# Side chains at the interface of a minibinder and a PilT domain protein

The target is a PilT domain-containing protein from Pseudomonadota, possibly one domain of the full protein: MKILLDSHILLWLAWDKKENLSPQVVELLDDPTSEIYFSLASLWEIAIKSSLGKPDFDIDVEALAQGLIQVGCRMLAIELPHILKQAQYPFIHRDPFDRLLMAQAEVENVFFMTADTMILKYQKPYIIDVRSYKN

The starting design is a 65-residue minibinder: MRLDNLVQFFAAAQGGFTPEQLETYAELQERGKLKNIRPAGNKESLKELAEKILKVVEEEMKKEQ

Predicted starting complex, target first:
Amino acid sequence: MKILLDSHILLWLAWDKKENLSPQVVELLDDPTSEIYFSLASLWEIAIKSSLGKPDFDIDVEALAQGLIQVGCRMLAIELPHILKQAQYPFIHRDPFDRLLMAQAEVENVFFMTADTMILKYQKPYIIDVRSYKN
Amino acid sequence: MRLDNLVQFFAAAQGGFTPEQLETYAELQERGKLKNIRPAGNKESLKELAEKILKVVEEEMKKEQ
């Protein structure tokens, strides 16, 4: 199963905060046969938030990327088709990073795991709610 | 355990391990020497986890002297 993770999911996994994930999601992500992807757009979003100096958001983005690669996750670059696809979406969700991530999942034909209720309102068949997903 | 390995690596790297220490960490992990050092979630900070890992890494590096 090919899965792109939302930015918040990356942070929860690195912080060992699994309580927001259904047991089935935890099993799926821990399974070595699962193809897990993360986007440069997520790393960029996290780097911006870290640079703002929030006291509870002190993330070494290089360490996060290295850890994800070390455990077999794959990084997705941002490509023109991703940018063009996200521009076609209705403005249900205003966050450009989340729309770009959703577009990358659509173009690359992979599932998109998120807990963002605004993204879930797009009702795309490839979008998975990590809080309630059951196999 | 892939997810536990992610937490361990992130804790070590964000905790300021040197490149040599991270390389030793990776070797120990491949040999199964870190399986007893598991993330404890809310009961343990990432800094505390990194300190446990560092002790094992430093012992391994000492064998090379």
């Amino acid at each position: 199963m090919k899965i792109l993770l939302d930015s918040h999911i990356l942070l929860w996994l690195a912080w060992d905060k699994k309580e927001n994930l259904s047991p089935q999601v935890v099993e799926l992500l821990d399974d070595p046969t699962s193809e897990i992807y993360f986007s440069l757009a997520s790393l960029w979003e996290i780097a911006i938030k870290s640079s703002l100096g929030k006291p509870d958001f002190d993330i070494d983005v290089e360490a996060l990327a290295q850890g994800l690669i070390q455990v077999g996750c794959r990084m997705l670059a941002i490509e023109l088709p991703h940018i063009l696809k996200q521009a076609q979406y209705p403005f249900i969700h205003r966050d450009p990073f989340d729309r770009l991530l959703m577009a990358q999942a659509e173009v690359e034909n992979v599932f998109f795991m998120t807990a963002d209720t605004m993204i879930l309102k797009y009702q795309k068949p490839y979008i998975i709610d990590v809080r309630s997903y059951k196999n | 355990m892939r997810l536990d390995n992610l937490v361990q690596f992130f804790a070590a790297a964000q905790g300021g391990f040197t490149p040599e220490q991270l390389e030793t960490y990776a070797e120990l992990q491949e040999r199964g020497k870190l399986k007893n050092i598991r993330p404890a979630g809310n009961k343990e900070s990432l800094k505390e986890l990194a300190e446990k890992i560092l002790k094992v890494v430093e012992e391994e590096m000492k064998k090379e002297q």

The site is largely helical. Target residues Leu13, Ala14, Ile59, Ala63, Leu64, Gly67, Leu68 and Val71 form a nonpolar surface, bordered by Asp16, Lys18, Gln70 and the stretch from Leu29 to Ser34. The binder lays its first helix along this surface, with further contacts from a loop and its third helix. All structures and outcomes here come from computation, and none is an experimental measurement.

Each round makes one or more swaps in the best design so far, and they carry forward only if the variant comes out ahead.

Round 1. G41R replaces a binder loop glycine whose backbone hydrogen-bonds to target Asp16. The swap is predicted to destabilize the complex greatly. Arg41 forms a salt bridge with target Glu19, but the bond to Asp16 disappears, as do contacts with target Ala14 and Asp58. The loop may fit best with a small, flexible residue here.

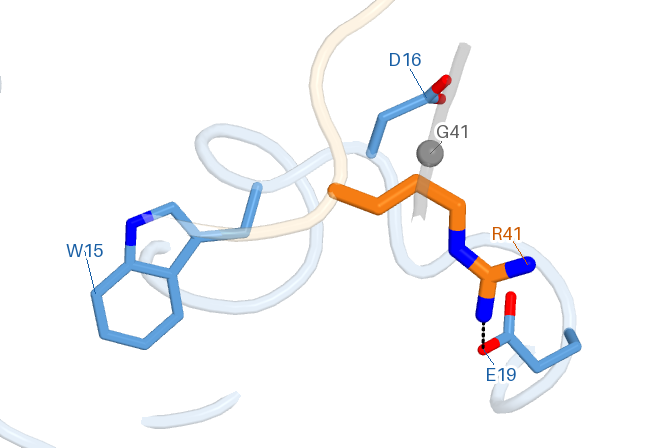
G41R near target Trp15, Asp16 and Glu19, with the old binder laid onto the new pose, the old side chain gray, the new one orange and target residues blue. Here and below, any dashes link polar atoms that lie close in one sampled model; the text goes by what most predictions agree on, which may be fewer bonds.

Round 2. L6F enlarges a first-helix leucine that rests against target Leu13, Ala14, Gly67, Leu68 and Val71. It is predicted to be neutral, so leucine stays. The ring keeps those partners and adds target Leu64, while binder Arg2 gives up some hydrogen bonds and Met1 picks up contacts. The gains and losses may cancel.

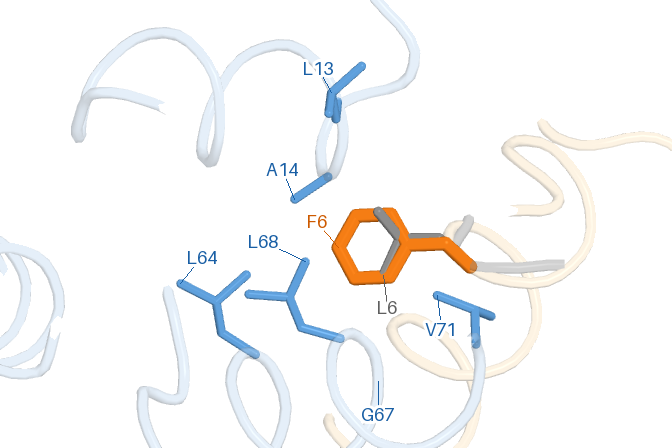
L6F among target Leu13, Ala14, Leu64, Gly67, Leu68 and Val71.

Round 3. M1D, D4E, G15F and L46I come together. Binder Met1 grazes target Asp30, Asp4 pairs with target Lys18 while lying near the like-charged Asp16, Gly15 has no lasting contact, and Leu46 leans on target Trp15. The prediction is essentially unchanged, and the set is dropped. Ile46 still meets Trp15, Asp1 only grazes Asp30, and neither Glu4 nor Phe15 engages the target. At position 4, relief from repulsion may offset the lost salt bridge.

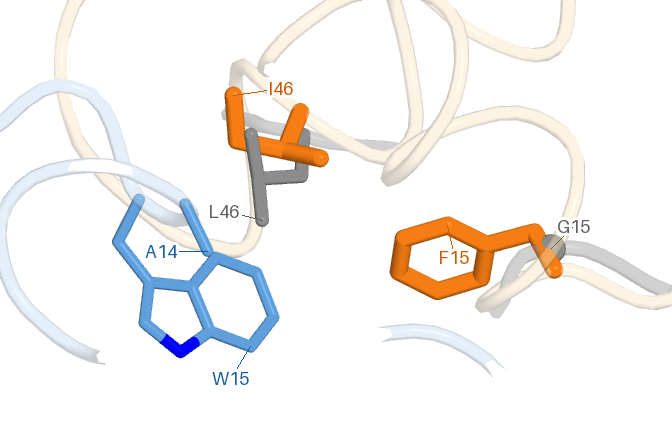
L46I and G15F with target Ala14 and Trp15.

Round 4. L6Q puts an amide in place of the leucine facing target Leu13, Ala14, Gly67, Leu68 and Val71. This is computed to be strongly unfavorable. The binder can no longer be placed reliably, so its contacts are unknown. Since phenylalanine is tolerated here, the likely problem is burying a polar group against a nonpolar surface.

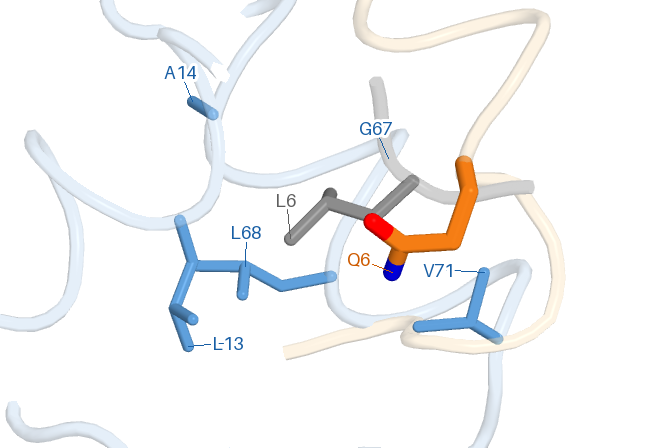
L6Q, with the variant laid onto the earlier design's pose, beside target Leu13, Ala14, Gly67, Leu68 and Val71.

Round 5. R2V, L3K, L6V and F9T all alter the first helix. Arg2 hydrogen-bonds to the target backbone at Leu29, Asp31 and Ser34, and Leu3 touches target Leu13, Lys18, Leu29 and Asp30. Leu6 sits on the nonpolar surface, while Phe9 covers target Gln66, Gly67 and Gln70. The variant comes out far behind in the prediction, with no dependable binding geometry. Losing both hydrogen-bond donors and nonpolar bulk is a plausible cause, though no single swap can be blamed.

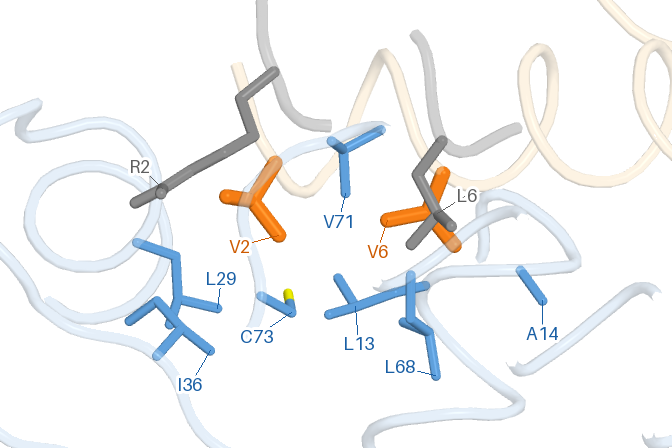
R2V and L6V with target residues including Leu13, Leu29, Ile36, Leu68 and Val71.

Round 6. M1D, now alone, changes the terminal residue that brushes target Asp30. It is predicted to be deleterious. Asp1 gains a backbone hydrogen bond to Asp30, while binder Leu6 and Gln14 lose contacts with target Ala14 and Asp58, respectively. Repulsion between the aspartates may contribute, although any such cost is masked in round 3.

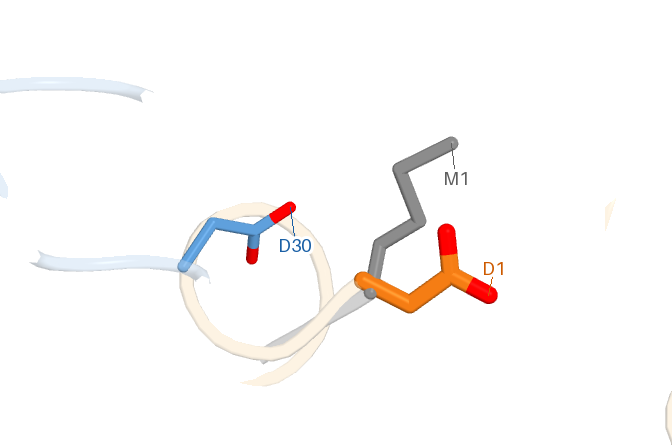
M1D beside target Asp30.

Round 7. L3A trims the leucine lying against target Leu13, Lys18, Leu29 and Asp30. The swap is computed to be unfavorable. Ala3 retains the backbone hydrogen bond to Asp30 but none of the packing, and binder Arg2 loses hold of target Ser34 and Ile36. Leucine probably both fills this space and helps position its neighbor.

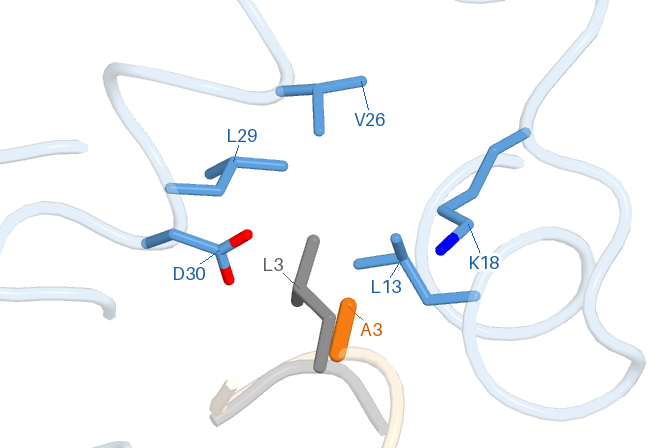
L3A with target Leu13, Lys18, Val26, Leu29 and Asp30.

Round 8. M1S, A40N, G41R and L46P are combined. Met1 and Ala40 lightly touch target Asp30 and Asp16, respectively, Gly41 bonds to Asp16, and Leu46 meets target Trp15. Together the swaps are predicted to destabilize the complex. Ser1 hydrogen-bonds to Asp30 and Arg41 to the Asp16 backbone, but Asn40 and Pro46 make no lasting contact. Proline may disturb the third helix, and G41R is already suspect from round 1, but their shares cannot be separated.

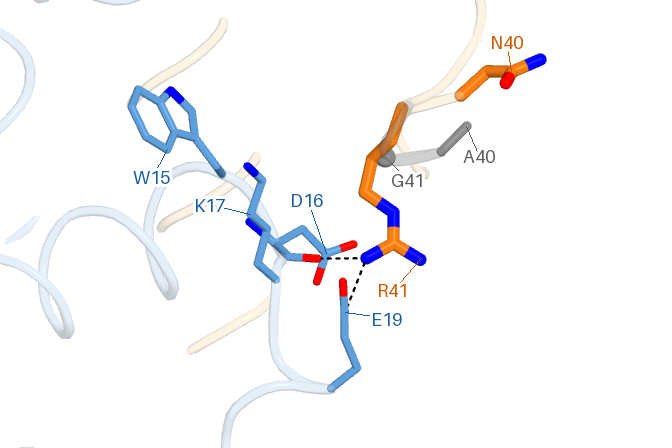
G41R and A40N near target Trp15, Asp16, Lys17 and Glu19, with the old binder laid onto the new pose.

Round 9. N5I changes a first-helix asparagine that only skims target Val71. It is predicted to be severely deleterious, and the binder's placement becomes uncertain. So slight an original contact does not explain the result. Asn5 might instead matter to the binder's own structure.

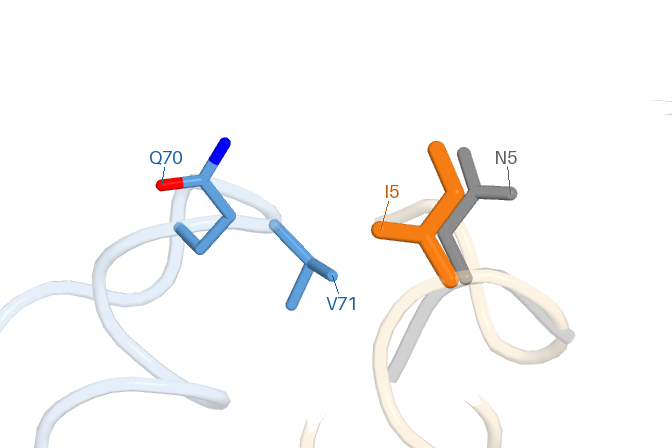
N5I beside target Gln70 and Val71.

Round 10. N5I returns with V7N, F9I and Q14R. Asn5 skims target Val71, Val7 touches target Asp16, Phe9 covers the target helix around Gly67, and Gln14 hydrogen-bonds to the target backbone at Asp58 and Asp60. The combination is computed to be highly unfavorable, again without a reliable placement. N5I alone could account for that, so little is learned about the other swaps.

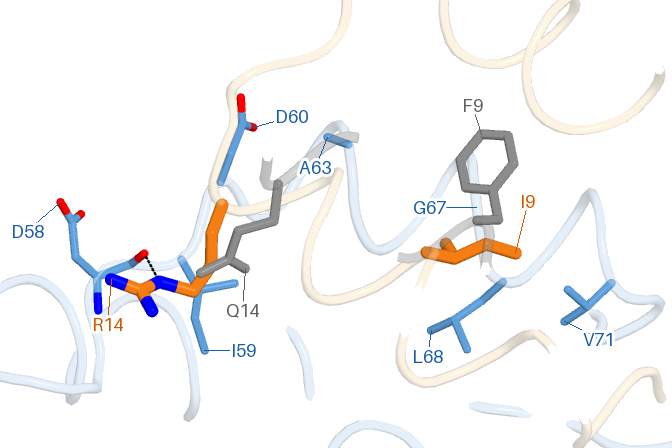
F9I and Q14R with target residues including Asp58, Asp60, Ala63, Gly67 and Val71.

Round 11. G15D replaces a first-helix glycine that has no lasting contact with the target. The swap is predicted to be beneficial and joins the best design so far. Asp15 also stays clear of the target. Elsewhere, binder Met1 and Arg2 gain hydrogen bonds to target Asp30 and Pro32, while contacts with target Ala14 and Asp58 lapse. These mixed shifts offer no clear explanation, and the effect may be indirect, through the binder's local conformation.

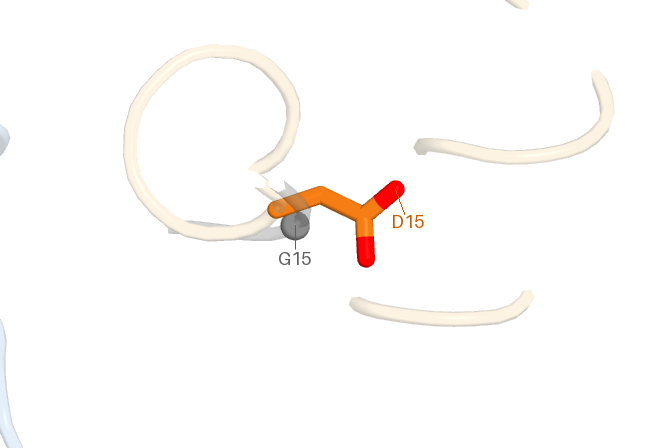
G15D, with no target residue near enough to be drawn.

Round 12. L3I, T24V, E27R and K43E are made on the design carrying Asp15. Of the old residues only Leu3 engages the target, at Leu13, Lys18, Leu29 and Asp30. This variant comes out behind in the prediction. Ile3 trades target Leu29 for Val26, and binder Arg2 loses target Pro32, Ser34 and Ile36. The resemblance to round 7 suggests that leucine's shape supports Arg2, though the other swaps may contribute.

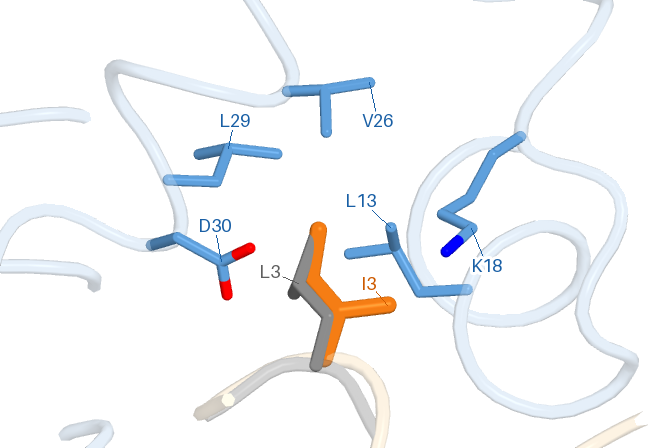
L3I with target Leu13, Lys18, Val26 and Asp30.

Round 13. M1S, L6F, A26R and E44M are tried together. The Met1 backbone bonds to target Asp30, and Leu6 touches target Leu13, Gly67, Leu68 and Val71. Ala26, in the second helix, grazes target Gln70, while the loop residue Glu44 has no steady partner. The set is predicted to stabilize the complex, and all four swaps carry forward. Ser1 hydrogen-bonds to Asp30, Phe6 adds target Ala14 and Leu64, Arg26 lies against Gln70 and hydrogen-bonds to it, and Met44 stays off the interface. Binder Arg38 also gains a salt bridge with target Asp16. Because L6F alone is neutral in round 2, the new polar contacts may matter, but no swap is isolated as the cause.

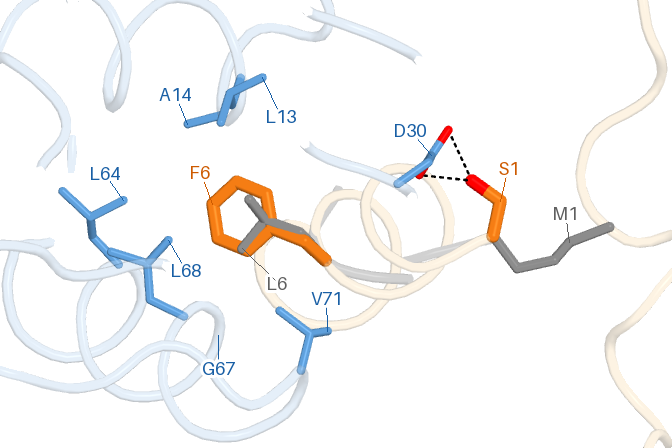
L6F and M1S with target Leu13, Ala14, Asp30, Leu64, Gly67, Leu68 and Val71.

Round 14. L3A, F6L, F10V and L22H are applied to this new best design so far. Leu3 sits by target Leu13 and Leu29, Phe6 spans the nonpolar center, Phe10 contacts target Ala14, Ile59, Ala63 and Leu64, and Leu22 just reaches target Gln66. The result is computed to be unfavorable. Ala3 touches only target Lys18, Leu6 loses Ala14 and Leu64, Val10 loses Ala14 and Ile59, and His22 has no steady contact. Thinner packing probably outweighs a new salt bridge from binder Lys43 to target Glu19.

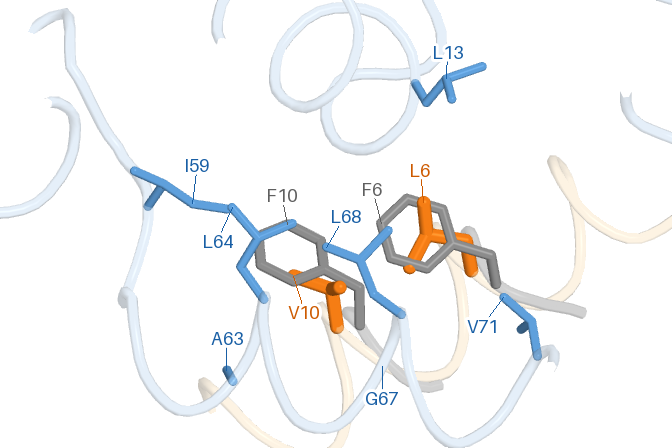
F6L and F10V with target Leu13, Ile59, Ala63, Leu64, Gly67, Leu68 and Val71.

Round 15. N42G removes a loop side chain from a residue in marginal contact with target Asp16. The swap is predicted to be neutral and is not kept. Gly42 has no lasting target contact, while binder Lys43 pairs with target Glu19. Asn42 seems to contribute little to the interface.

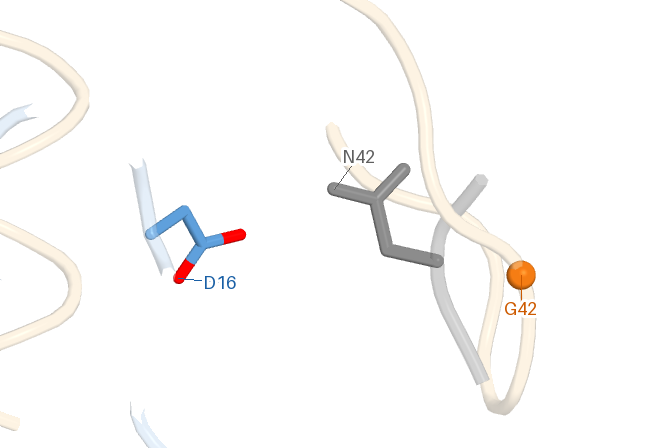
N42G near target Asp16.

Round 16. Q29I changes a second-helix glutamine with no steady target partner. In the prediction, the variant falls behind. Ile29 is also off the interface, yet binder Phe9 loses its contacts with target Gln66 and Gly67. The branched side chain may alter how the binder's helices sit together.

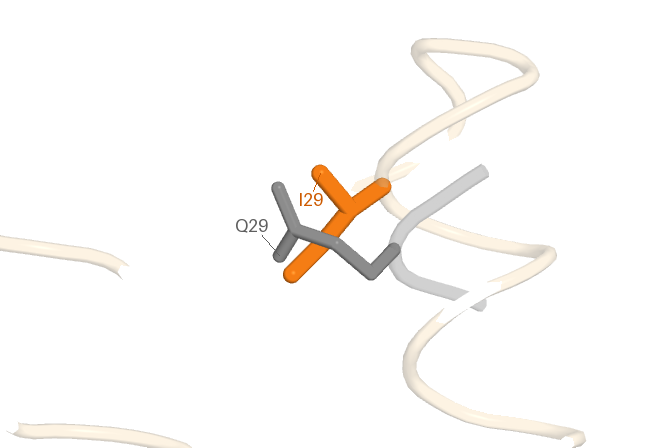
Q29I, with no target residue within drawing range.

Round 17. F10D substitutes a carboxylate for the ring nestled against target Ala14, Ile59, Ala63 and Leu64. It is predicted to destabilize the complex. Asp10 makes only glancing contact with this patch, and binder Gln14 loses its bond to target Asp58. A short, charged side chain probably leaves the patch poorly covered and is costly to remove from water.

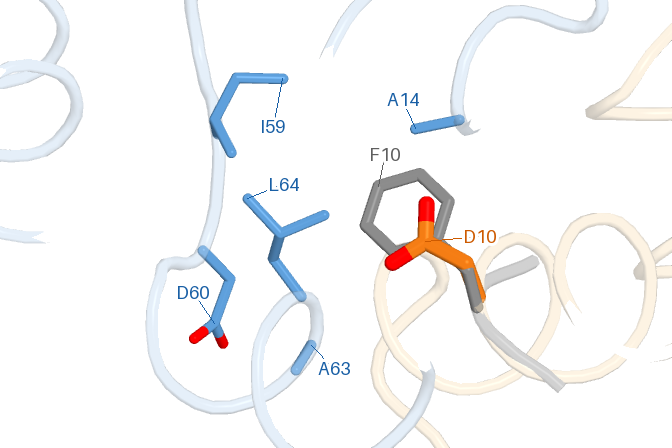
F10D with target Ala14, Ile59, Asp60, Ala63 and Leu64.

The best design overall comes from round 13 and carries M1S, L6F, G15D, A26R and E44M. It comes out far ahead of the start in the prediction, with a confidently modelled interface.

Its sequence is: SRLDNFVQFFAAAQDGFTPEQLETYRELQERGKLKNIRPAGNKMSLKELAEKILKVVEEEMKKEQ

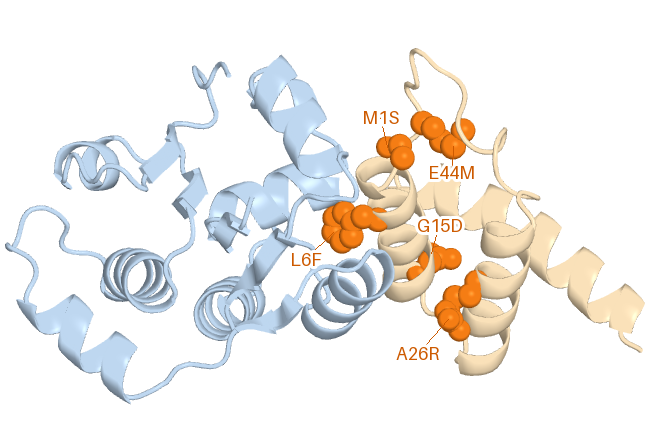
The whole final complex, with the target pale blue, the binder pale orange and the side chains that differ from the start as orange spheres.

The predictions favor a binder helix that presents large nonpolar side chains to this target. Position 3 does best with leucine, against target Leu13 and Leu29. Position 6 accepts leucine or phenylalanine over target Leu68 and Val71, and position 10 favors phenylalanine against target Ile59 and Leu64. Binder Phe9 covers target Gly67, although it is never tested alone.

Polar contacts surround this core in the favored design. Binder Arg2 bonds to the target backbone around Leu29 to Ser34, and Gln14 does so at Asp58 and Asp60. Binder Ser1, Arg26 and Arg38 meet target Asp30, Gln70 and Asp16, respectively, though the individual worth of these contacts is unresolved. The predictions also favor aspartate at binder position 15 and retaining Asn5, Gln29 and Gly41, despite their sparse or absent target contacts.

They disfavor polar or charged groups at positions 6 and 10, a small residue at position 3, aspartate alone at position 1, and isoleucine at position 5 or 29. A new salt bridge at the rim is not enough by itself to improve predicted binding, so the nonpolar core and its neighboring backbone hydrogen bonds are the first things to preserve.